Mutating a nanobody against a bacterial nuclear transport factor 2 family protein

Target, a bacterial nuclear transport factor 2 family protein: MNSQEGLEYIRGYFDDLFVKRNIDTLDDYLDKSYFDDDIGDPSVDHIQNSKEFLQNLFSCEPAINVEVLDAKVYDAVITAYLEWYKMNSNNRETIRKGVAIFVMNGKQIVKRHTFIYQSSEKVN

Starting nanobody (VHH): EVQLQASGGGLVQAGGSLRLSCAASRSFDDGDISGWYRQAPGKQRELVASIYNEVNTYYPDSVKGRFAISRDNAENTVYLQMNSLKPEDTAVYYCNTGTSNWSQFWGQGTQVTVSS

This is the structural model for those sequences.
Amino acid sequence: MNSQEGLEYIRGYFDDLFVKRNIDTLDDYLDKSYFDDDIGDPSVDHIQNSKEFLQNLFSCEPAINVEVLDAKVYDAVITAYLEWYKMNSNNRETIRKGVAIFVMNGKQIVKRHTFIYQSSEKVN
Amino acid sequence: EVQLQASGGGLVQAGGSLRLSCAASRSFDDGDISGWYRQAPGKQRELVASIYNEVNTYYPDSVKGRFAISRDNAENTVYLQMNSLKPEDTAVYYCNTGTSNWSQFWGQGTQVTVSS
């Protein structure tokens, strides 16, 4: 997978989730071995946890969306630069900026980690 | 990893109130979304309240106006105030916190039983 293909893949992933709100598409994107080290518990269904997170996020912030600013591919790793935003009466408001790392097995994600480096809602 | 400890459940008559507490093992970040879910026997788990950045809240119509979620970052605790309880609110209640990397952590359930 070259960087243009990786960019198109990640844009499709976020479009399915954040534009189409098709949370069940995670079953197609996430490898069955998908494991989030922050959860840590191997008895927990990490895919189902991700679905529930998105359901909650969309309920709390229904205007949220994500723009993939760029992506690079090296080996089986996609690094994507992301901006979370919401539209407020035709005004775009940036919520967060971050860098997400996707470890791939074929066309499925086996691990993901996101570093948020800028947040407009920073409190305490 | 975040560990969550839910408490405050019990038996209450219809029309009564309960306050649930959920203590977290670490501080909440501003990207963390906390929630309360409930599950009755044989039913799917459903969201009843969520809170993001201490001001953005969500409630489904079944509990709106009766339930209030709050989060105390100094105490690392999420609360659910449940008022005007009905028998259909009977369920095991679970707290949850989702982190900015989209991982979720669940507490053990606390039973709420509302008698008619």
């Amino acid at each position: 997978m070259n960087s243009q293909e990786g960019l198109e893949y990640i844009r499709g992933y976020f479009d399915d989730l954040f534009v189409k709100r098709n949370i069940d598409t995670l079953d197609d994107y996430l490898d069955k071995s998908y494991f989030d080290d922050d959860i840590g518990d191997p008895s927990v269904d990490h895919i189902q946890n991700s679905k529930e997170f998105l359901q909650n996020l969309f309920s709390c912030e229904p205007a949220i969306n994500v723009e993939v600013l760029d992506a690079k591919v090296y080996d089986a790793v996609i690094t994507a630069y992301l901006e979370w935003y919401k539209m407020n009466s035709n005004n775009r408001e940036t919520i967060r900026k971050g860098v997400a790392i996707f470890v791939m097995n074929g066309k499925q994600i086996v691990k993901r980690h996101t570093f948020i480096y800028q947040s407009s809602e920073k409190v305490n | 990893e975040v560990q969550l400890q839910a408490s405050g459940g019990g038996l209450v008559q219809a029309g009564g109130s309960l306050r649930l507490s959920c203590a977290a093992s670490r501080s909440f970040d501003d990207g963390d979304i906390s929630g309360w879910y409930r599950q009755a026997p044989g039913k799917q788990r459903e969201l009843v309240a969520s809170i993001y950045n201490e001001v953005n809240t969500y409630y489904p119509d079944s509990v709106k106006g009766r339930f209030a979620i709050s989060r105390d970052n100094a105490e690392n605790t999420v609360y659910l105030q449940m008022n005007s309880l009905k028998p259909e609110d009977t369920a095991v209640y679970y707290c949850n916190t989702g982190t900015s990397n989209w991982s979720q952590f669940w507490g053990q359930g606390t039973q709420v039983t509302v008698s008619s």

The target site had a helical part bearing hydrophobic Phe14, Phe18, Phe53 and Leu57 alongside polar Asn49, Glu52 and Asn56. Strands contributed Trp84, Arg96, Arg112 and Ile116, and loops added acidic Asp36, Asp38 and Glu61.

All structures were modelled, and effects on binding were computed from them, not measured. Numbering is sequential along each chain, with no antibody scheme, and mutations always refer to the binder. Each trial was compared with the current lead, initially the starting nanobody, which had no reliable pose on the target.

Trial 1. Ile33Ala + Ser100Lys gave a predicted loss of affinity. The pair shortened a hydrophobic side chain in CDR1 and added a positive charge to CDR3, but neither design was placed securely enough to explain the result.

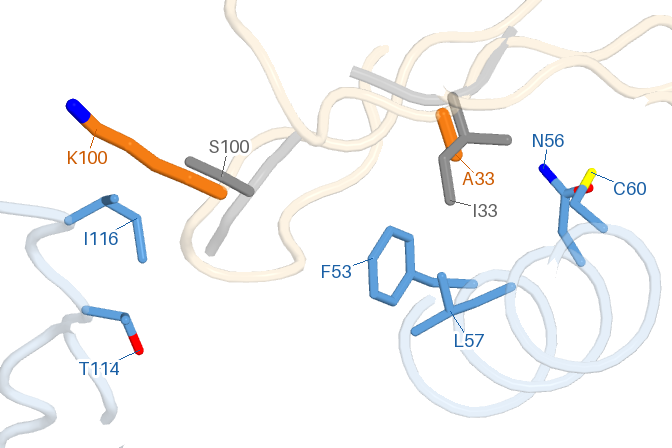
Ile33Ala + Ser100Lys, with old side chains gray, new ones orange and target residues, including Phe53, Leu57 and Ile116, blue. Only one of the repeated predictions is pictured each time, with dashes for its possible hydrogen bonds; a bond that most other predictions lack is treated as absent in the text.

Trial 2. With Ser50Tyr + Phe105Asp, predicted affinity fell. CDR2 acquired an aromatic ring and CDR3 exchanged one for a carboxylate, while the binding mode stayed uncertain.

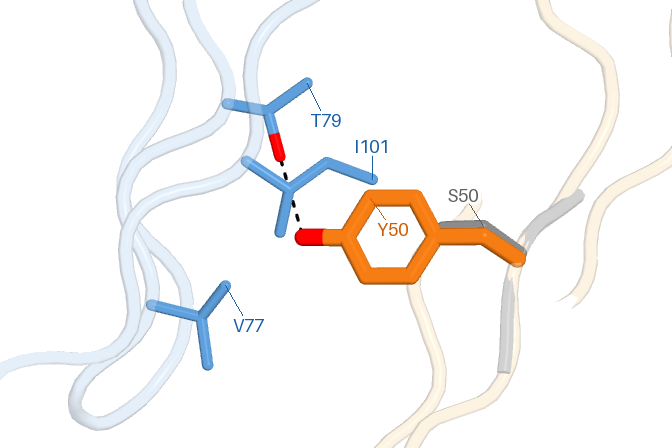
Ser50Tyr near target Val77, Thr79 and Ile101, with the old binder superposed on the new pose.

Trial 3. Tyr58Glu + Trp102Phe was expected to reduce affinity. It put an acid in CDR2 and a smaller ring in CDR3, again without dependable contacts to interpret.

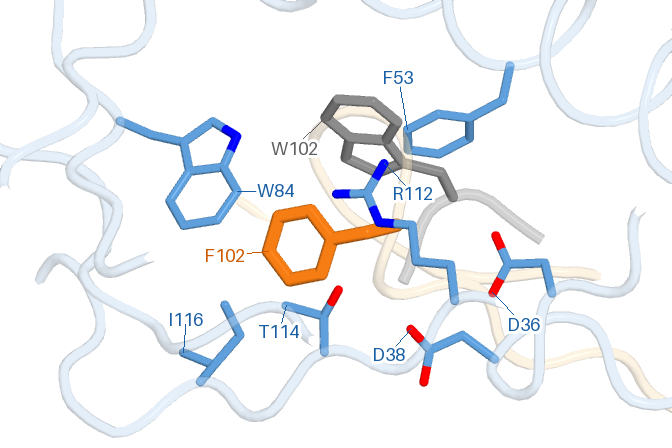
Trp102Phe with target Phe53, Trp84 and Arg112.

Trial 4. Ser50Gln + Gln104His brought a predicted loss. These polar exchanges in CDR2 and CDR3 left the pose unresolved.

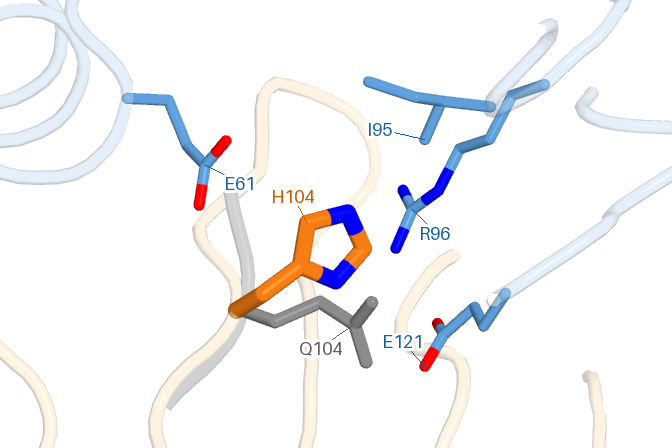
Gln104His near target Glu61, Ile95 and Arg96, with the old binder overlaid on the new pose.

Trial 5. Asn101Arg + Gln104Tyr left predicted affinity about level and was not kept. CDR3 nevertheless made defined contacts: Arg101 formed a salt bridge with target Asp38, while Tyr104 lay against target Glu52 and Phe53 and hydrogen-bonded to target Asn56. Plausible contacts alone did not ensure a predicted gain.

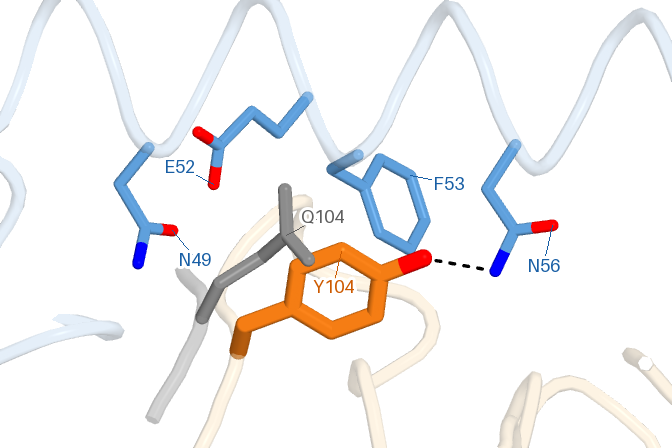
Gln104Tyr with target Asn49, Glu52, Phe53 and Asn56.

Trial 6. Thr99Asn + Ser100Ala produced a large predicted gain and became the current lead. In a now well-defined pose, CDR3 Asn99 hydrogen-bonded to target Asp38, and binder Ala100 rested on target Ile116. An amide donor suits a carboxylate, and a methyl group suits an aliphatic surface, so either mutation or both could have been responsible.

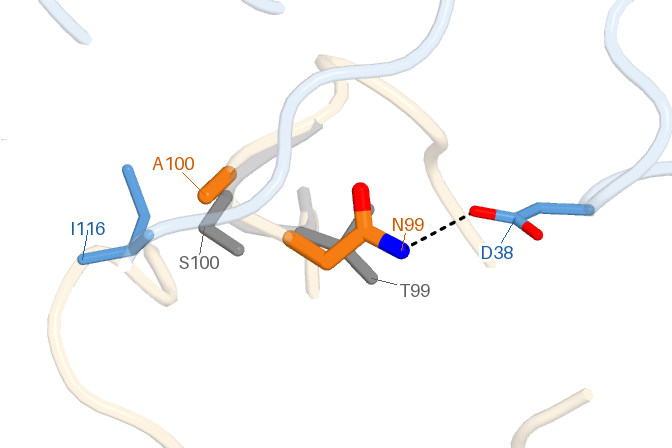
Thr99Asn + Ser100Ala with target Asp38 and Ile116.

Trial 7. Predicted affinity fell sharply with Asn56His + Tyr58Trp. In CDR2, position 56 only grazed the target before and after. Binder Tyr58 had covered target Ser59 and Cys60, whereas tryptophan retained only Ser59. The bulkier rings may have fitted poorly, although the contact changes seemed modest for such a loss.

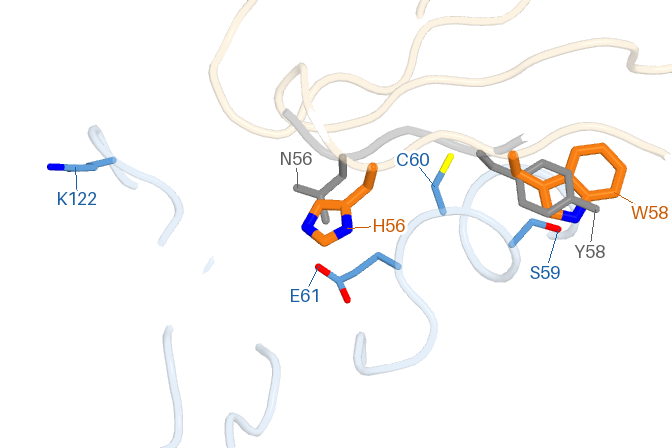
Asn56His + Tyr58Trp with target Ser59, Cys60 and Glu61.

Trial 8. Tyr52Phe + Gln104Leu made little difference to predicted affinity and was set aside. Without its hydroxyl, the CDR2 ring lost a hydrogen bond to target Arg96 but reached target Ile64 and Ile95. Binder Leu104 gave up glutamine's side-chain bonds to target Asn49, bonding to it through the backbone and still contacting target Glu52 and Phe53. Gains and losses may have cancelled.

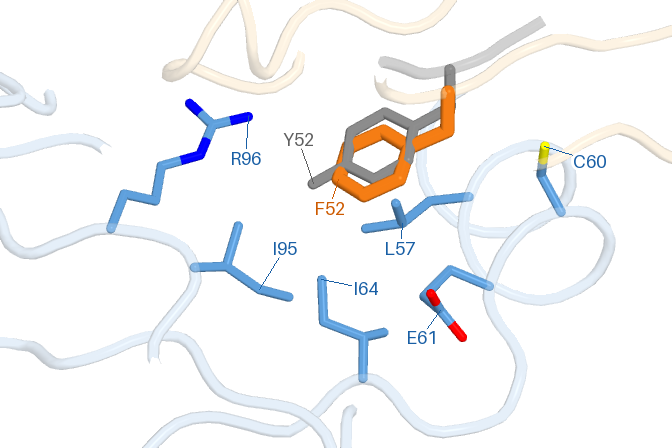
Tyr52Phe with target Leu57, Ile64, Ile95 and Arg96.

Trial 9. Trp102Phe + Ser103Asn caused a large predicted loss. In the current lead, CDR3 Trp102 sat among target Tyr13, Leu17, Phe18, Phe53 and Leu54, and binder Ser103 hydrogen-bonded to target Asp36. With both changed, the nanobody could no longer be placed reliably.

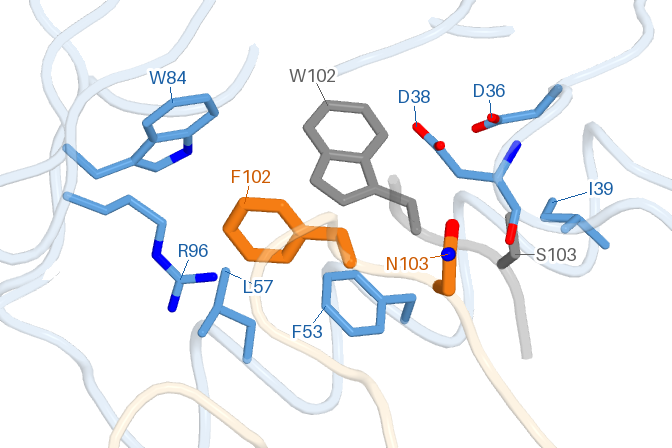
Trp102Phe + Ser103Asn with target Asp36, Phe53 and Trp84.

Trial 10. Trp102Phe + Ser103Arg was expected to reduce affinity greatly. The pose again became uncertain, even though arginine could in principle complement target Asp36. As in the previous trial, the smaller ring's effect could not be separated from that of replacing serine.

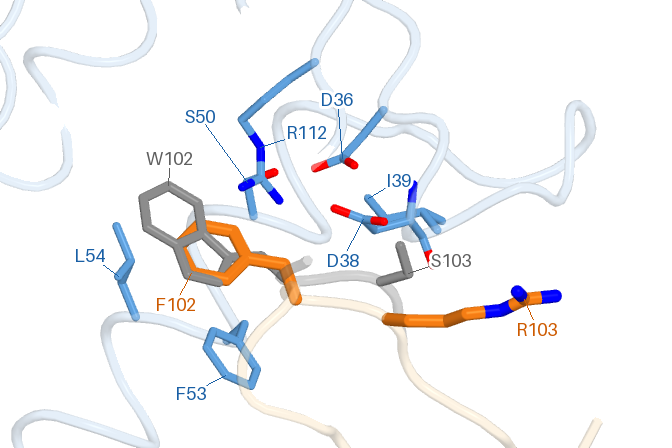
Trp102Phe + Ser103Arg with target Asp36, Asp38 and Phe53.

Trial 11. With Gly98Ala + Gln104His, predicted affinity dropped steeply. In CDR3, Gly98 had brushed target Phe53 and Gln104 had bonded to target Asn49; the variant had no trustworthy pose. The loop may have needed glycine's small size or flexibility, or histidine may have fitted badly.

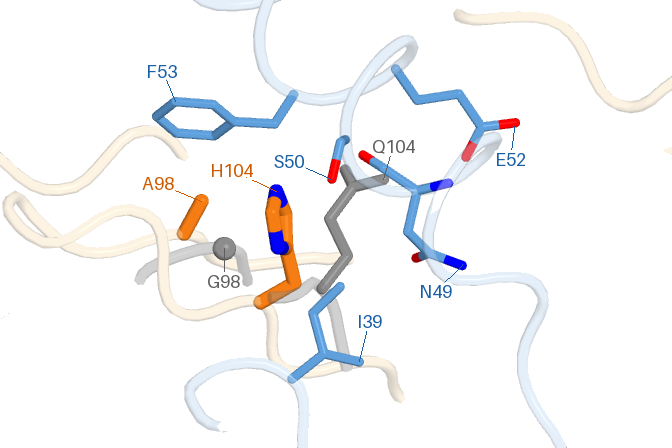
Gly98Ala + Gln104His with target Asn49, Glu52 and Phe53.

Trial 12. Ile33Leu + Gln104Leu yielded a predicted gain and was carried forward. CDR1 Leu33 met the same target residues as isoleucine had: Phe53, Asn56 and Leu57. Binder Leu104 behaved as in trial 8, and hydrogen bonds again appeared from binder Asn56 to target Glu61 and from binder Asn101 to target Asp36. The comparison suggested that leucine's branching fitted better at position 33, unless Tyr52Phe had earlier masked a benefit of Leu104.

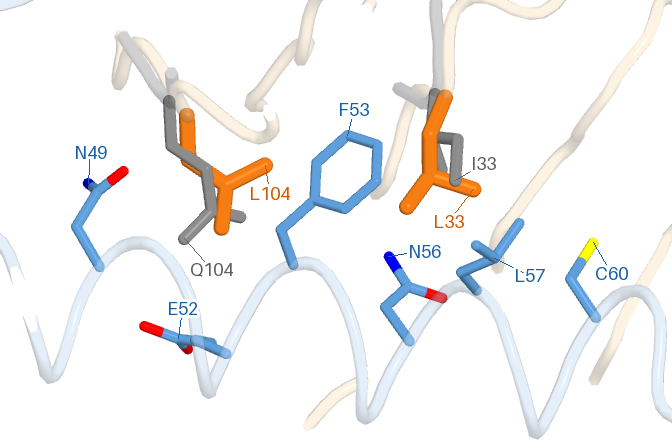
Ile33Leu + Gln104Leu with target Glu52, Phe53, Asn56 and Leu57.

Trial 13. Asp30Ser + Asn99Ser lowered predicted affinity. The CDR1 side chain at position 30 was peripheral in both designs. Binder Ser99 lacked asparagine's hydrogen bond to target Asp38, making its shorter reach the likelier cause.

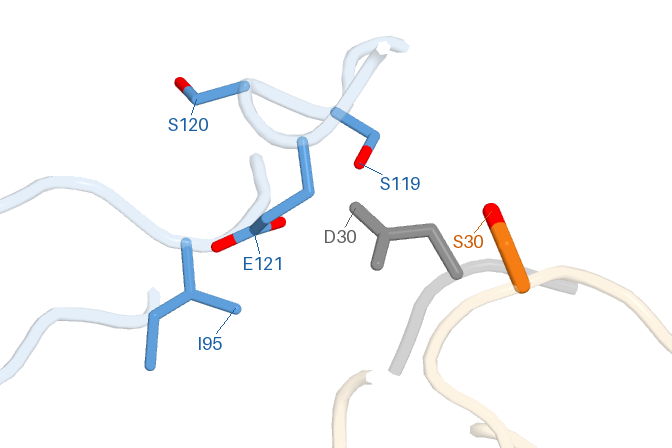
Asp30Ser with target Ile95, Ser119 and Glu121.

Trial 14. A large predicted loss followed Tyr52Asn + Ser103Arg. Binder Asn52 made hydrogen bonds to target Cys60 and Glu61 but lacked the ring's contacts with target Leu57 and Ile64. Binder Arg103 bonded to the backbone of target Asp38 instead of to Asp36, and binder Asn99 lost its own bond to Asp38. The new polar contacts apparently could not repay lost packing and a disturbed network.

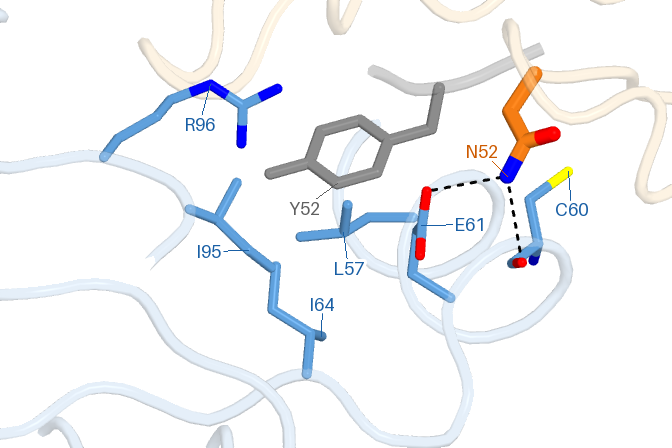
Tyr52Asn with target Leu57, Cys60, Glu61 and Ile64.

Trial 15. Asn99Tyr + Phe105Trp was expected to reduce affinity severely. Binder Tyr99 made no hydrogen bond to target Asp38, and binder Trp105 lost phenylalanine's contacts with target Asp38 and Ile39. Nearby in CDR3, Asn101 also shed hydrogen bonds, suggesting that the larger rings displaced the loop.

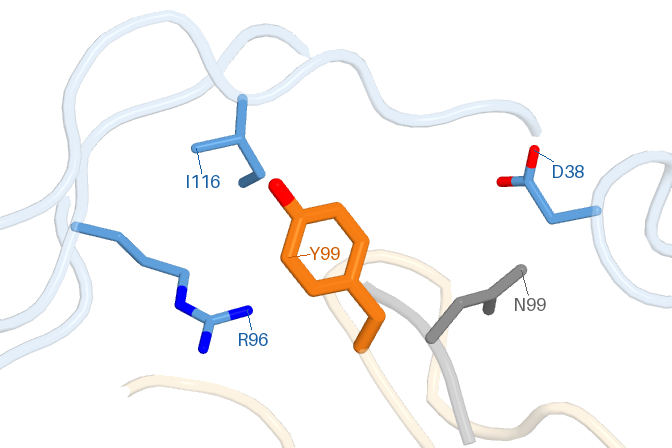
Asn99Tyr with target Asp38, Arg96 and Ile116.

Trial 16. Ser34Asp + Asn99Asp gave a predicted loss. CDR1 position 34 remained marginal, but binder Asp99 set a negative charge beside target Asp38, where the similarly shaped amide had hydrogen-bonded. Repulsion probably outweighed a salt bridge that appeared between binder Asp32 and target Arg96.

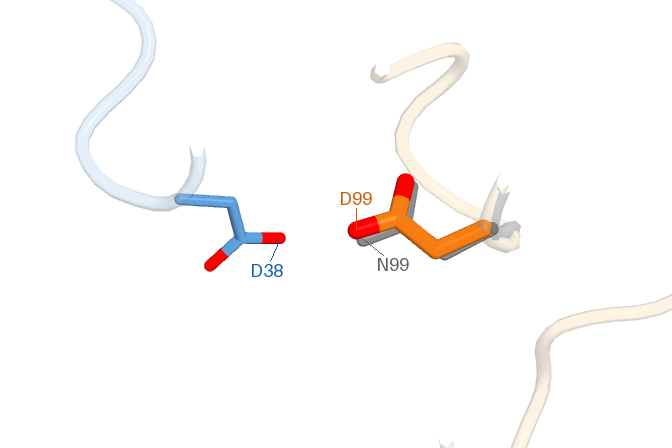
Asn99Asp with target Asp38.

Trial 17. Predicted affinity rose with Glu54Asp + Trp102Phe, which became the current lead. CDR2 position 54 went from no stable contact to skimming target Lys122. Binder Phe102 relinquished target Tyr13, Leu17 and Arg112, kept Phe14, Phe18, Phe53 and Leu54, and reached Trp84. Binder Arg26 gained a salt bridge to target Asp38, and binder Asn99 a hydrogen bond to target Asp36. The smaller ring may have let CDR3 settle differently, though it was never tested alone. Its earlier losses had involved other partner mutations and other backgrounds.

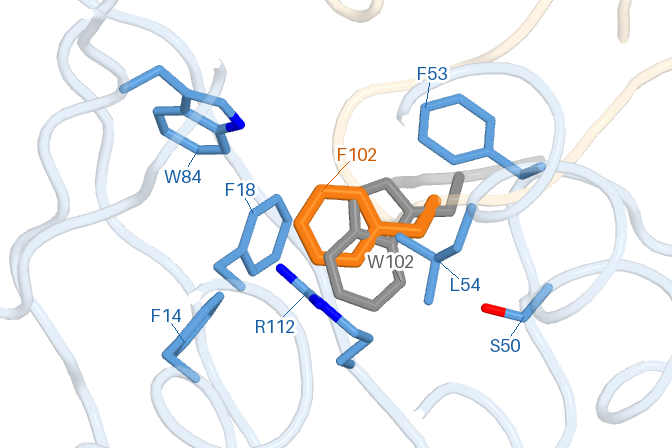
Trp102Phe with target Phe14, Phe18, Phe53 and Trp84.

Trial 18. Asp32Gly + Leu33Val led to a predicted loss. In CDR1, glycine removed the salt bridge to target Arg96, while the shorter valine still touched target Phe53, Asn56 and Leu57. Binder Arg26 also parted from target Asp38, so lost charge pairing was a plausible cause, perhaps with looser packing.

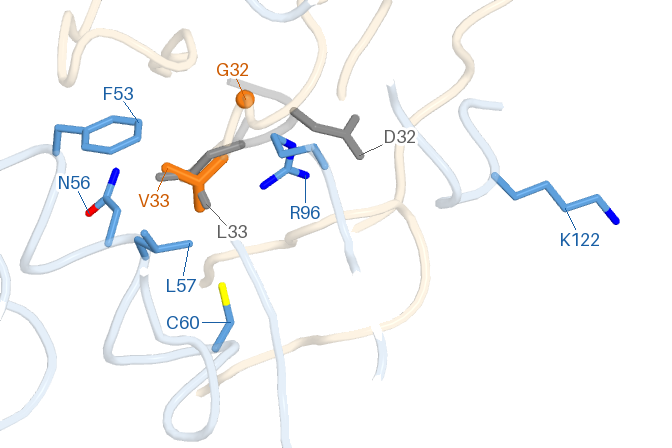
Asp32Gly + Leu33Val with target Phe53, Leu57 and Arg96.

The best design came from trial 17 and carried Ile33Leu + Glu54Asp + Thr99Asn + Ser100Ala + Trp102Phe + Gln104Leu. It had a confidently modelled interface and a large predicted gain over the start.

Final nanobody: EVQLQASGGGLVQAGGSLRLSCAASRSFDDGDLSGWYRQAPGKQRELVASIYNDVNTYYPDSVKGRFAISRDNAENTVYLQMNSLKPEDTAVYYCNTGNANFSLFWGQGTQVTVSS

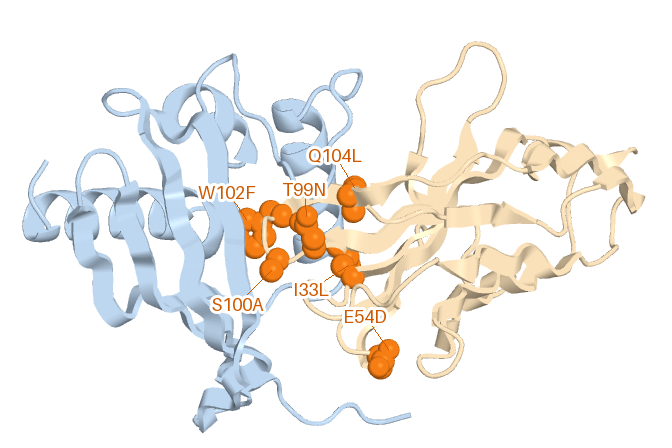
The final complex, with the target pale blue, the binder pale orange and side chains that differ from the start as orange spheres.

Overall, the predictions favored a CDR3 that combined compact polar groups with hydrophobic packing. Binder Asn99, Asn101 and Ser103 supplied hydrogen bonds to the acidic target loop bearing Asp36 and Asp38. On the nonpolar side, the preferred binder had a small Ala100 against target Ile116, an aromatic ring at 102 in the hydrophobic cluster, Leu104 beside target Phe53 and Phe105 on target Ile39.

Outside CDR3, the predictions favored leucine at 33 and an aromatic ring at 52, both against target Leu57, with binder Asp32 paired to target Arg96. The final model added framework support, including a salt bridge from binder Arg45 to target Glu52. Disfavored designs put an acidic, shorter or bulky residue at 99, enlarged position 58, 98, 103 or 105, or removed the ring at 52 or the charge at 32. Because every mutation came paired with another, these preferences at single positions remained inferences.